# Editing a minibinder against a KfrB domain protein

The target, a KfrB domain-containing protein from Azohydromonas lata, is represented by this sequence: MRKRLIVMNGHRVLQAEQESEWVNERVEKANGLAPGLYDLFDARPADRIAPTDGVLLMLEDGLVYQQTQAGLVSHELAKFAETPSFGVDGTITYSAEGRAAFQIRNTAPSPAPRKKRR

We start from this 73-residue minibinder: SPELSDEEVAELMEELERAMEQMIEDLGLSDEARERVRRQFEENREELRHDLRTFGRFAVDVIMDIFKYEARQ

The site lies mostly on the target's strands. The binder's second helix meets target Met8 and the loop residue Asn9, while its third covers target Ile6, Met8, His11, Val13 and Val27 and makes polar contacts with Asn24 and Lys29.

All structures here are computer models, and binding effects are predicted from them rather than measured. Each candidate is built on and compared with the best design so far, which we call the template.

## Ala59Leu, Ile66Arg and Glu70Lys

With Ala59Leu, Ile66Arg and Glu70Lys on the third helix, our first candidate underperforms in silico. Originally, Ala59 touches target Met8, Ile66 covers target His11 and Val13, and Glu70 pairs with target Lys29. The candidate cannot be placed reliably, so crowding and charge repulsion are only possible explanations.

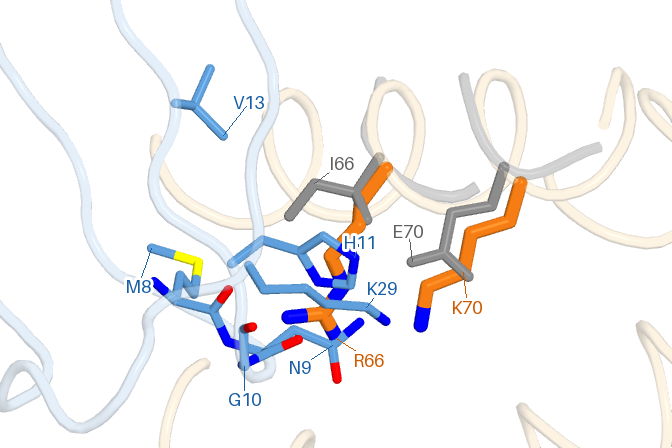
Ile66Arg and Glu70Lys are laid onto the earlier pose near target His11, Val13 and Lys29, with old side chains gray, new ones orange and target residues blue. The close-ups each come from a single predicted structure, whose polar contacts are dashed; a bond that most other predictions lack is treated as absent in the text.

## Val62Phe and Ile66Asn

Val62Phe with Ile66Asn is predicted to weaken binding. Again, no dependable pose emerges. A ring may not fit where Val62 meets target Met8, and polar asparagine may cover target Val13 poorly. The starting design remains our template.

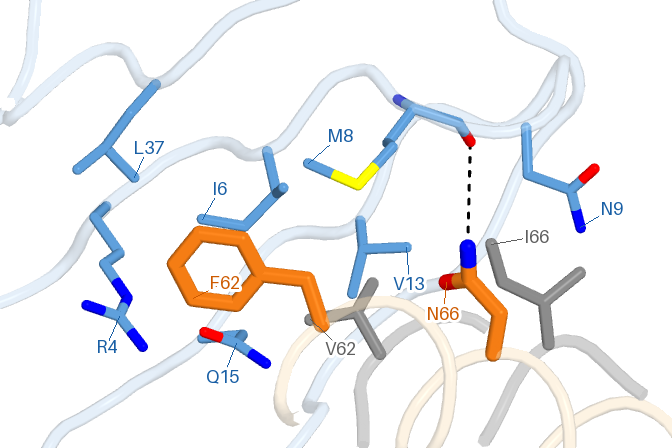
Val62Phe and Ile66Asn appear with target Ile6, Met8 and Val13.

## Asp61Asn and Ile63Leu

Asp61Asn and Ile63Leu give a far better predicted binder. On the third helix, Asp61 has no lasting partner, whereas Asn61 hydrogen-bonds to target Asn24. Leu63 keeps the contact with target Met8 and adds Asn9, while binder Val62 gains target Val13. Either edit could be responsible, and both enter the template.

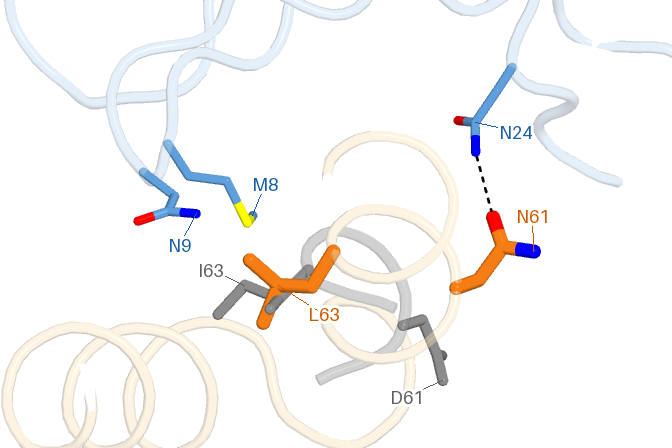
Ile63Leu and Asp61Asn are shown with target Met8, Asn9 and Asn24.

## Phe55Leu, Phe58Ile and Ala59Val

Together, Phe55Leu, Phe58Ile and Ala59Val are predicted to destabilize the complex. Position 55, on the second helix, loses target Met8, though Val59 retains it. Phe58 rests against target Ile6 and Gln15, but Ile58 only grazes Arg4 and Ile6. The smaller replacements for the rings probably leave this hydrophobic patch less covered.

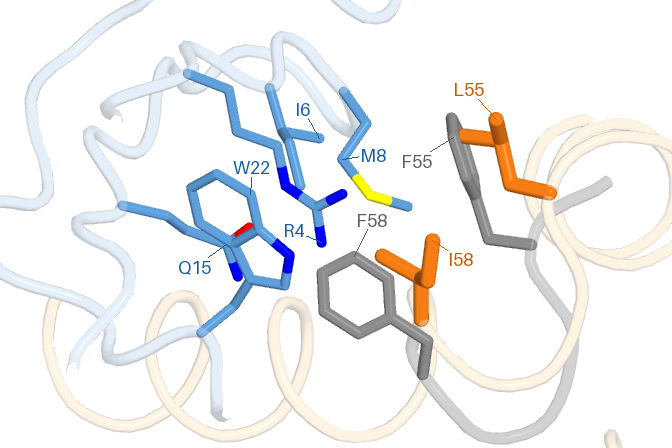
Phe58Ile and Phe55Leu appear beside target Arg4, Ile6, Met8 and Gln15.

## Leu4Pro and Phe58Met

The candidate carrying Leu4Pro and Phe58Met outperforms the template in silico and replaces it. Binder position 4 lies in a loop, with no persistent target contact either way. Met58 keeps target Ile6 and gives up Gln15. A flexible chain may fit better there, although the contacts show no obvious gain.

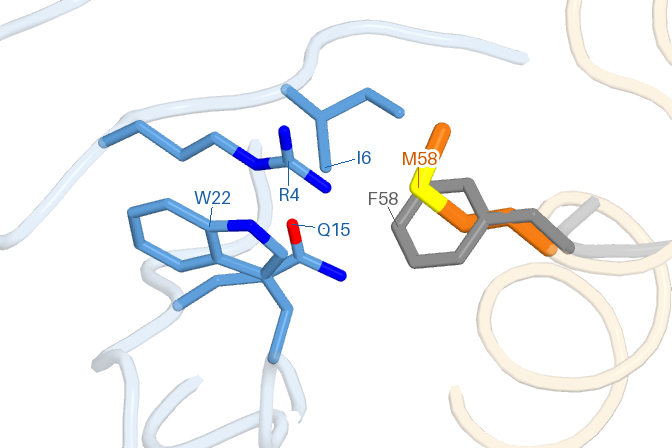
Phe58Met is drawn with target Arg4, Ile6, Gln15 and Trp22.

## Gln40Phe and Leu48Ile

Gln40Phe and Leu48Ile, on the second helix, leave predicted binding about the same. Unlike the glutamine, Phe40 lies against target Asn9 and His11, while position 48 still just brushes Asn9. Added contacts need not mean improvement, and we keep the template.

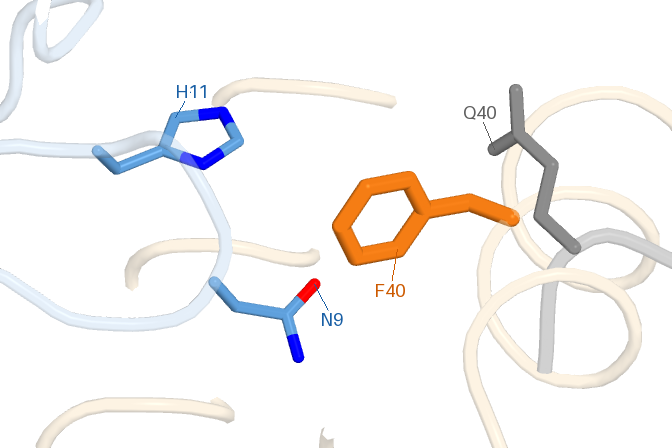
Gln40Phe appears with target Asn9 and His11.

## Asp51Ser and Ala59Ile

Asp51Ser plus Ala59Ile is predicted to diminish binding. Position 51 trades contact with target Met8 for a hydrogen bond to Asn9. Ile59 still touches target Met8, but binder Val62 and Ile66 lose it, and Val62 also loses target Ile6. Perhaps the bulkier residue props the third helix away from the strands.

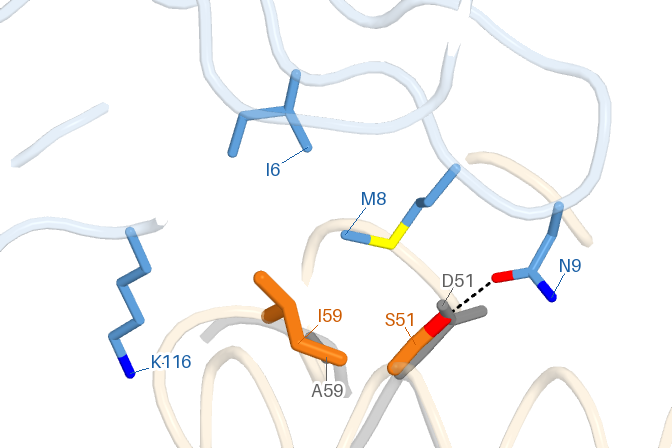
Asp51Ser and Ala59Ile are shown near target Ile6, Met8 and Asn9.

## Glu47Gln and Tyr69Asn

Glu47Gln and Tyr69Asn make a poorer predicted binder. Position 47 loses its faint contact with target Asn9 and Gly10. Late in the third helix, Tyr69 spans target His11 and Val27, while Asn69 reaches only Val27, suggesting that the ring's breadth is useful.

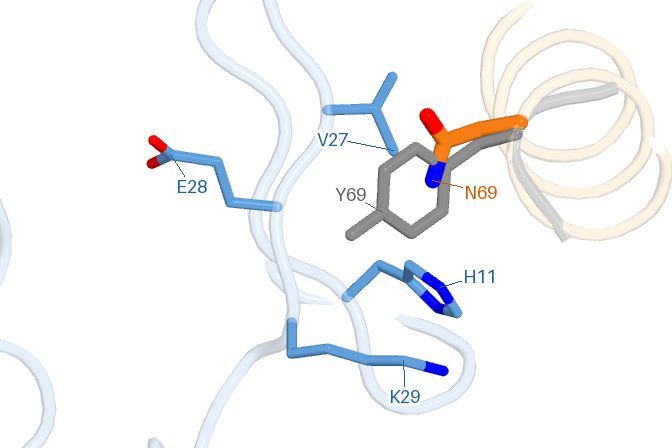
Tyr69Asn is drawn beside target His11 and Val27.

## Pro4Leu and Leu48Met

With Pro4Leu and Leu48Met, the candidate roughly matches the template in silico and is not adopted. Leu4 stays clear of the interface, and Met48 skims target Asn9 as leucine does. Undoing the proline at little apparent cost hints that Phe58Met drives the earlier gain.

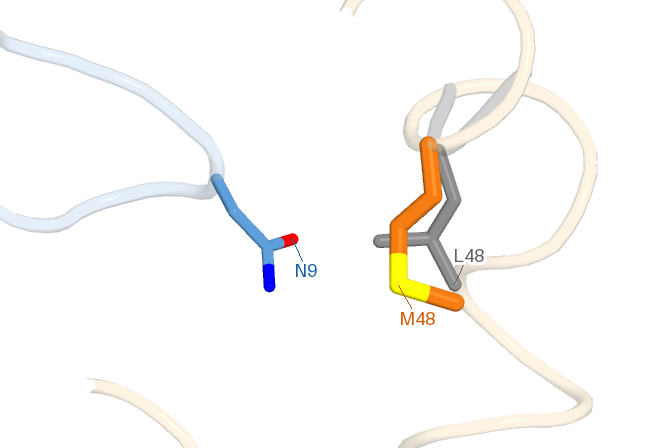
Leu48Met appears next to target Asn9.

## Ala59Ile, Leu63Phe and Ile66Thr

Combining Ala59Ile, Leu63Phe and Ile66Thr is predicted to weaken binding sharply. Positions 59 and 63 keep their partners. Thr66 retains target His11 and hydrogen-bonds to Asn9, but loses Met8 and Val13. A polar bond may poorly replace that hydrophobic cover, and the added bulk nearby could also hurt.

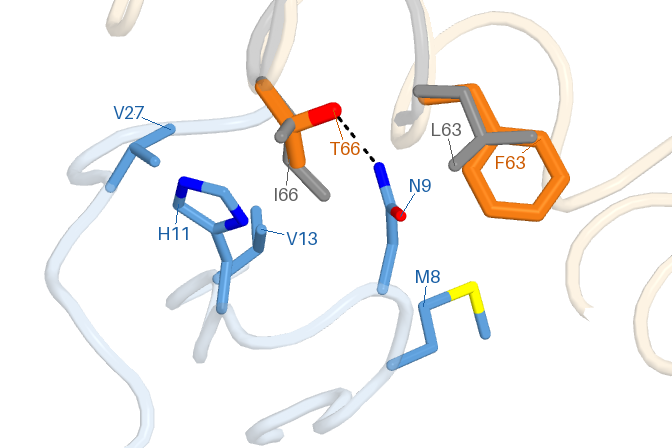
Ile66Thr and Leu63Phe are shown with target Met8, Asn9, His11 and Val13.

## Phe67Thr and Glu70Arg

Phe67Thr with Glu70Arg makes little difference to predicted binding, so the template stands. Position 67 loses a glancing contact with target Asn9. Arg70 gives up the hydrogen bond to target His11 and the salt bridge to Lys29, but bonds to the side chain and backbone of target Asn9, which may compensate.

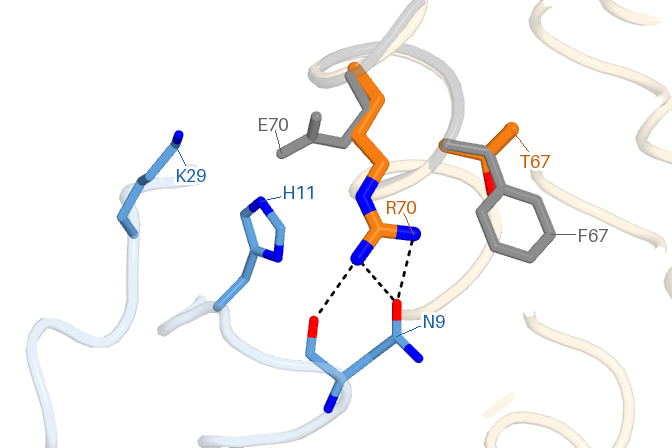
Glu70Arg and Phe67Thr appear with target Asn9, His11 and Lys29.

## Glu47Lys and Glu70Trp

Glu47Lys and Glu70Trp yield a much poorer predicted binder. Lys47 makes fuller contact with target Asn9, but Trp70 only grazes Asn9 and His11, replacing none of glutamate's polar bonds. Binder Ile66 also loses target Met8. The large ring may sit badly at this polar edge, though the charge reversal at 47 could contribute.

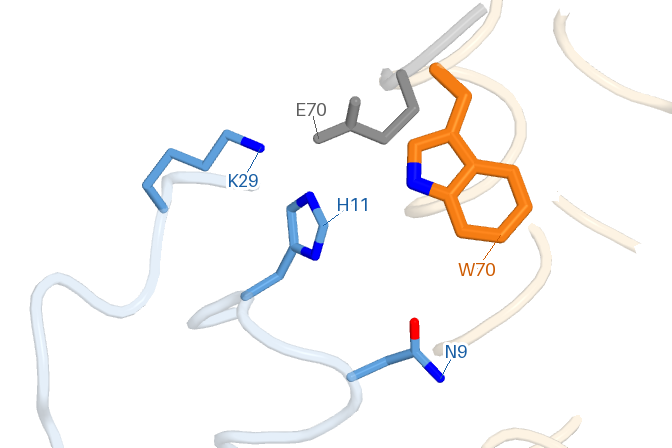
Glu70Trp is drawn near target Asn9, His11 and Lys29.

## Glu47Ala, Asp51Thr and Tyr69Phe

The combination of Glu47Ala, Asp51Thr and Tyr69Phe underperforms in silico. Ala47 loses a light touch on the target, while Thr51 keeps target Met8 and Phe69 keeps target His11 and Val27. Binder Glu70 loses its bonds to target His11 and Lys29, but the contacts do not identify a cause.

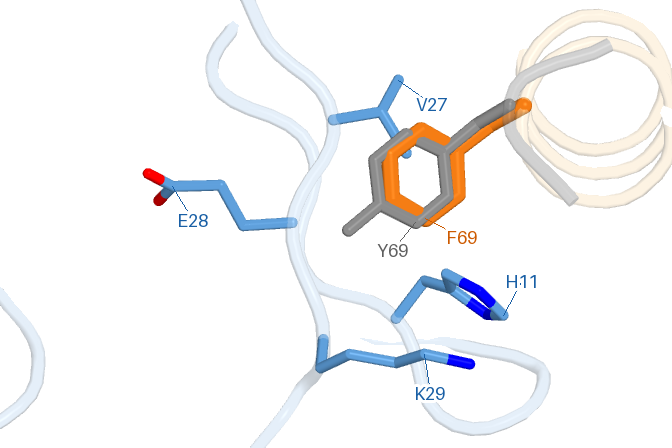
Tyr69Phe appears beside target His11, Val27 and Lys29.

## Glu25Val, Asn44Arg and Asp65Ala

Glu25Val, Asn44Arg and Asp65Ala are predicted to boost binding, and all three join the template. Asn44 hardly reaches target Asn9, whereas the longer Arg44 hydrogen-bonds to it, as binder Asp51 now does. Ala65 rests on target Asn24 without aspartate's hydrogen bond, and position 25, on the first helix, stays outside the interface. Binder Met58 gains target Leu37, while Glu70 loses its polar bonds. The new bonds to target Asn9 may outweigh these losses, but no edit is isolated.

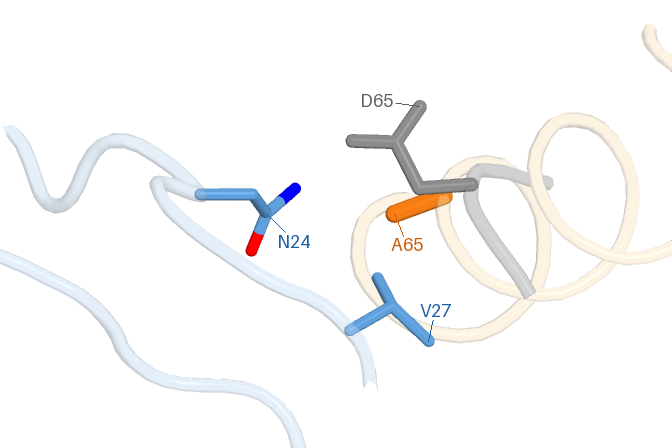
Asp65Ala is shown with target Asn24 and Val27.

## Phe55Ile and Asn61Asp

Pairing Phe55Ile with Asn61Asp is predicted to destabilize the complex. Ile55 keeps target Met8 but loses Gly36, and binder Met58 loses target Leu37. Asp61 still bonds to target Asn24, though through its own backbone. Both the missing ring and the restored charge could matter.

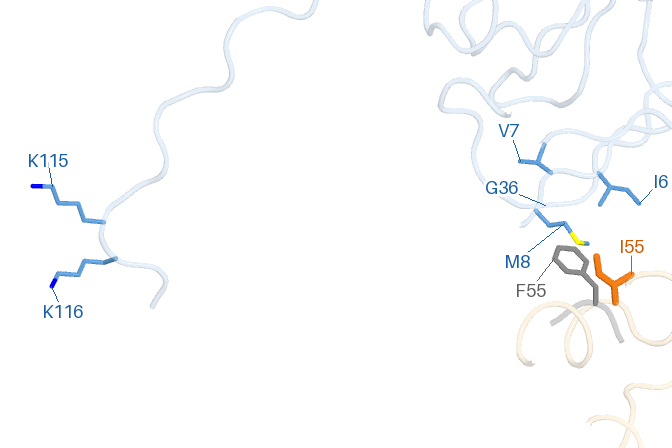
Phe55Ile appears near target Ile6, Met8 and Gly36.

## Ala59Ile and Tyr69Asp

With Ala59Ile and Tyr69Asp, the candidate underperforms in silico by a wide margin. Both positions keep their partners, and Asp69 adds a hydrogen bond to target His11. However, binder Arg44 loses its bond to target Asn9, and binder Asp51 and Phe55 lose target Met8 and Gly36, respectively. Bulk at 59 may displace the second helix, and a charge beside target Val27 may be costly.

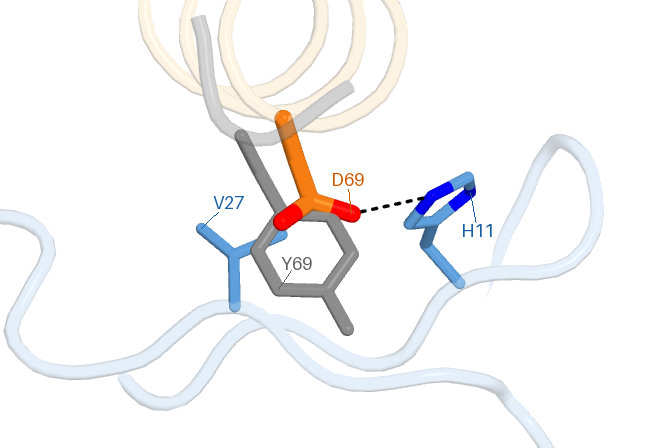
Tyr69Asp is drawn with target His11 and Val27.

## Asn61Gln, Val62Thr and Ala65Thr

Asn61Gln, Val62Thr and Ala65Thr are predicted to diminish binding. The longer Gln61 loses the hydrogen bond to target Asn24, although Thr65 makes one. Thr62 bonds to target Gln15 but loses Ile6, and binder Met58 loses target Leu37. The new polar bonds apparently fail to repay the lost contacts.

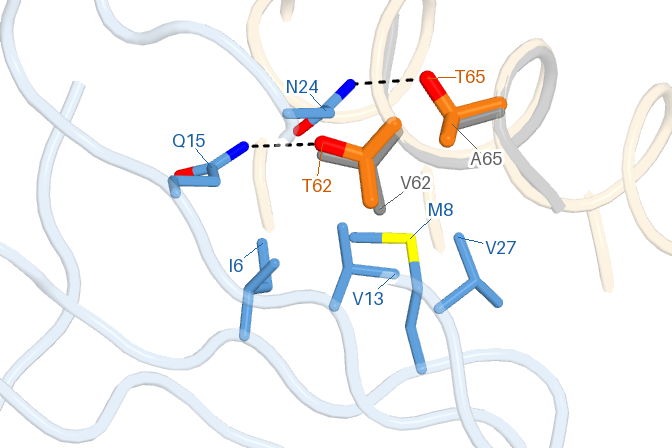
Val62Thr and Ala65Thr appear with target Ile6, Met8, Gln15 and Asn24.

## What this target wants from a binder

The best design carries Leu4Pro, Glu25Val, Asn44Arg, Phe58Met, Asp61Asn, Ile63Leu and Asp65Ala. It is a far better predicted binder than the start, with a confidently modelled interface.

Its sequence is: SPEPSDEEVAELMEELERAMEQMIVDLGLSDEARERVRRQFEERREELRHDLRTFGRMAVNVLMAIFKYEARQ

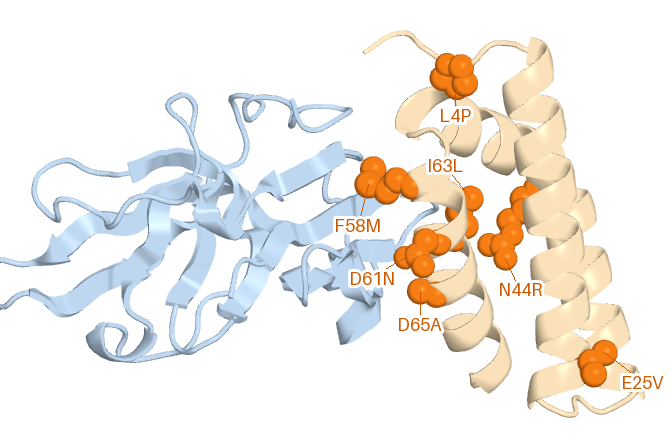
The whole final complex shows the target in pale blue, the binder in pale orange and side chains that differ from the start as orange spheres.

The predictions favor close hydrophobic cover of target Met8 and neighboring Ile6 and Val13. On the binder, that means an aromatic ring at 55, flexible methionine at 58, small alanine at 59, and aliphatic Val62, Leu63 and Ile66. Tyr69 extends the cover across target His11 and Val27.

Around that core, they favor hydrogen bonds from binder Asn61 to target Asn24, and from binder Arg44 and Asp51 to target Asn9. Alanine suffices at binder position 65, and the salt bridge from position 70 appears dispensable.

They disfavor candidates with larger residues at 59, polar residues at 62 or 66, no ring at 55 or 69, or tryptophan at 70. These edits always come with others, so each warning is an inference, but the broad advice is to avoid trading the hydrophobic core for extra hydrogen bonds.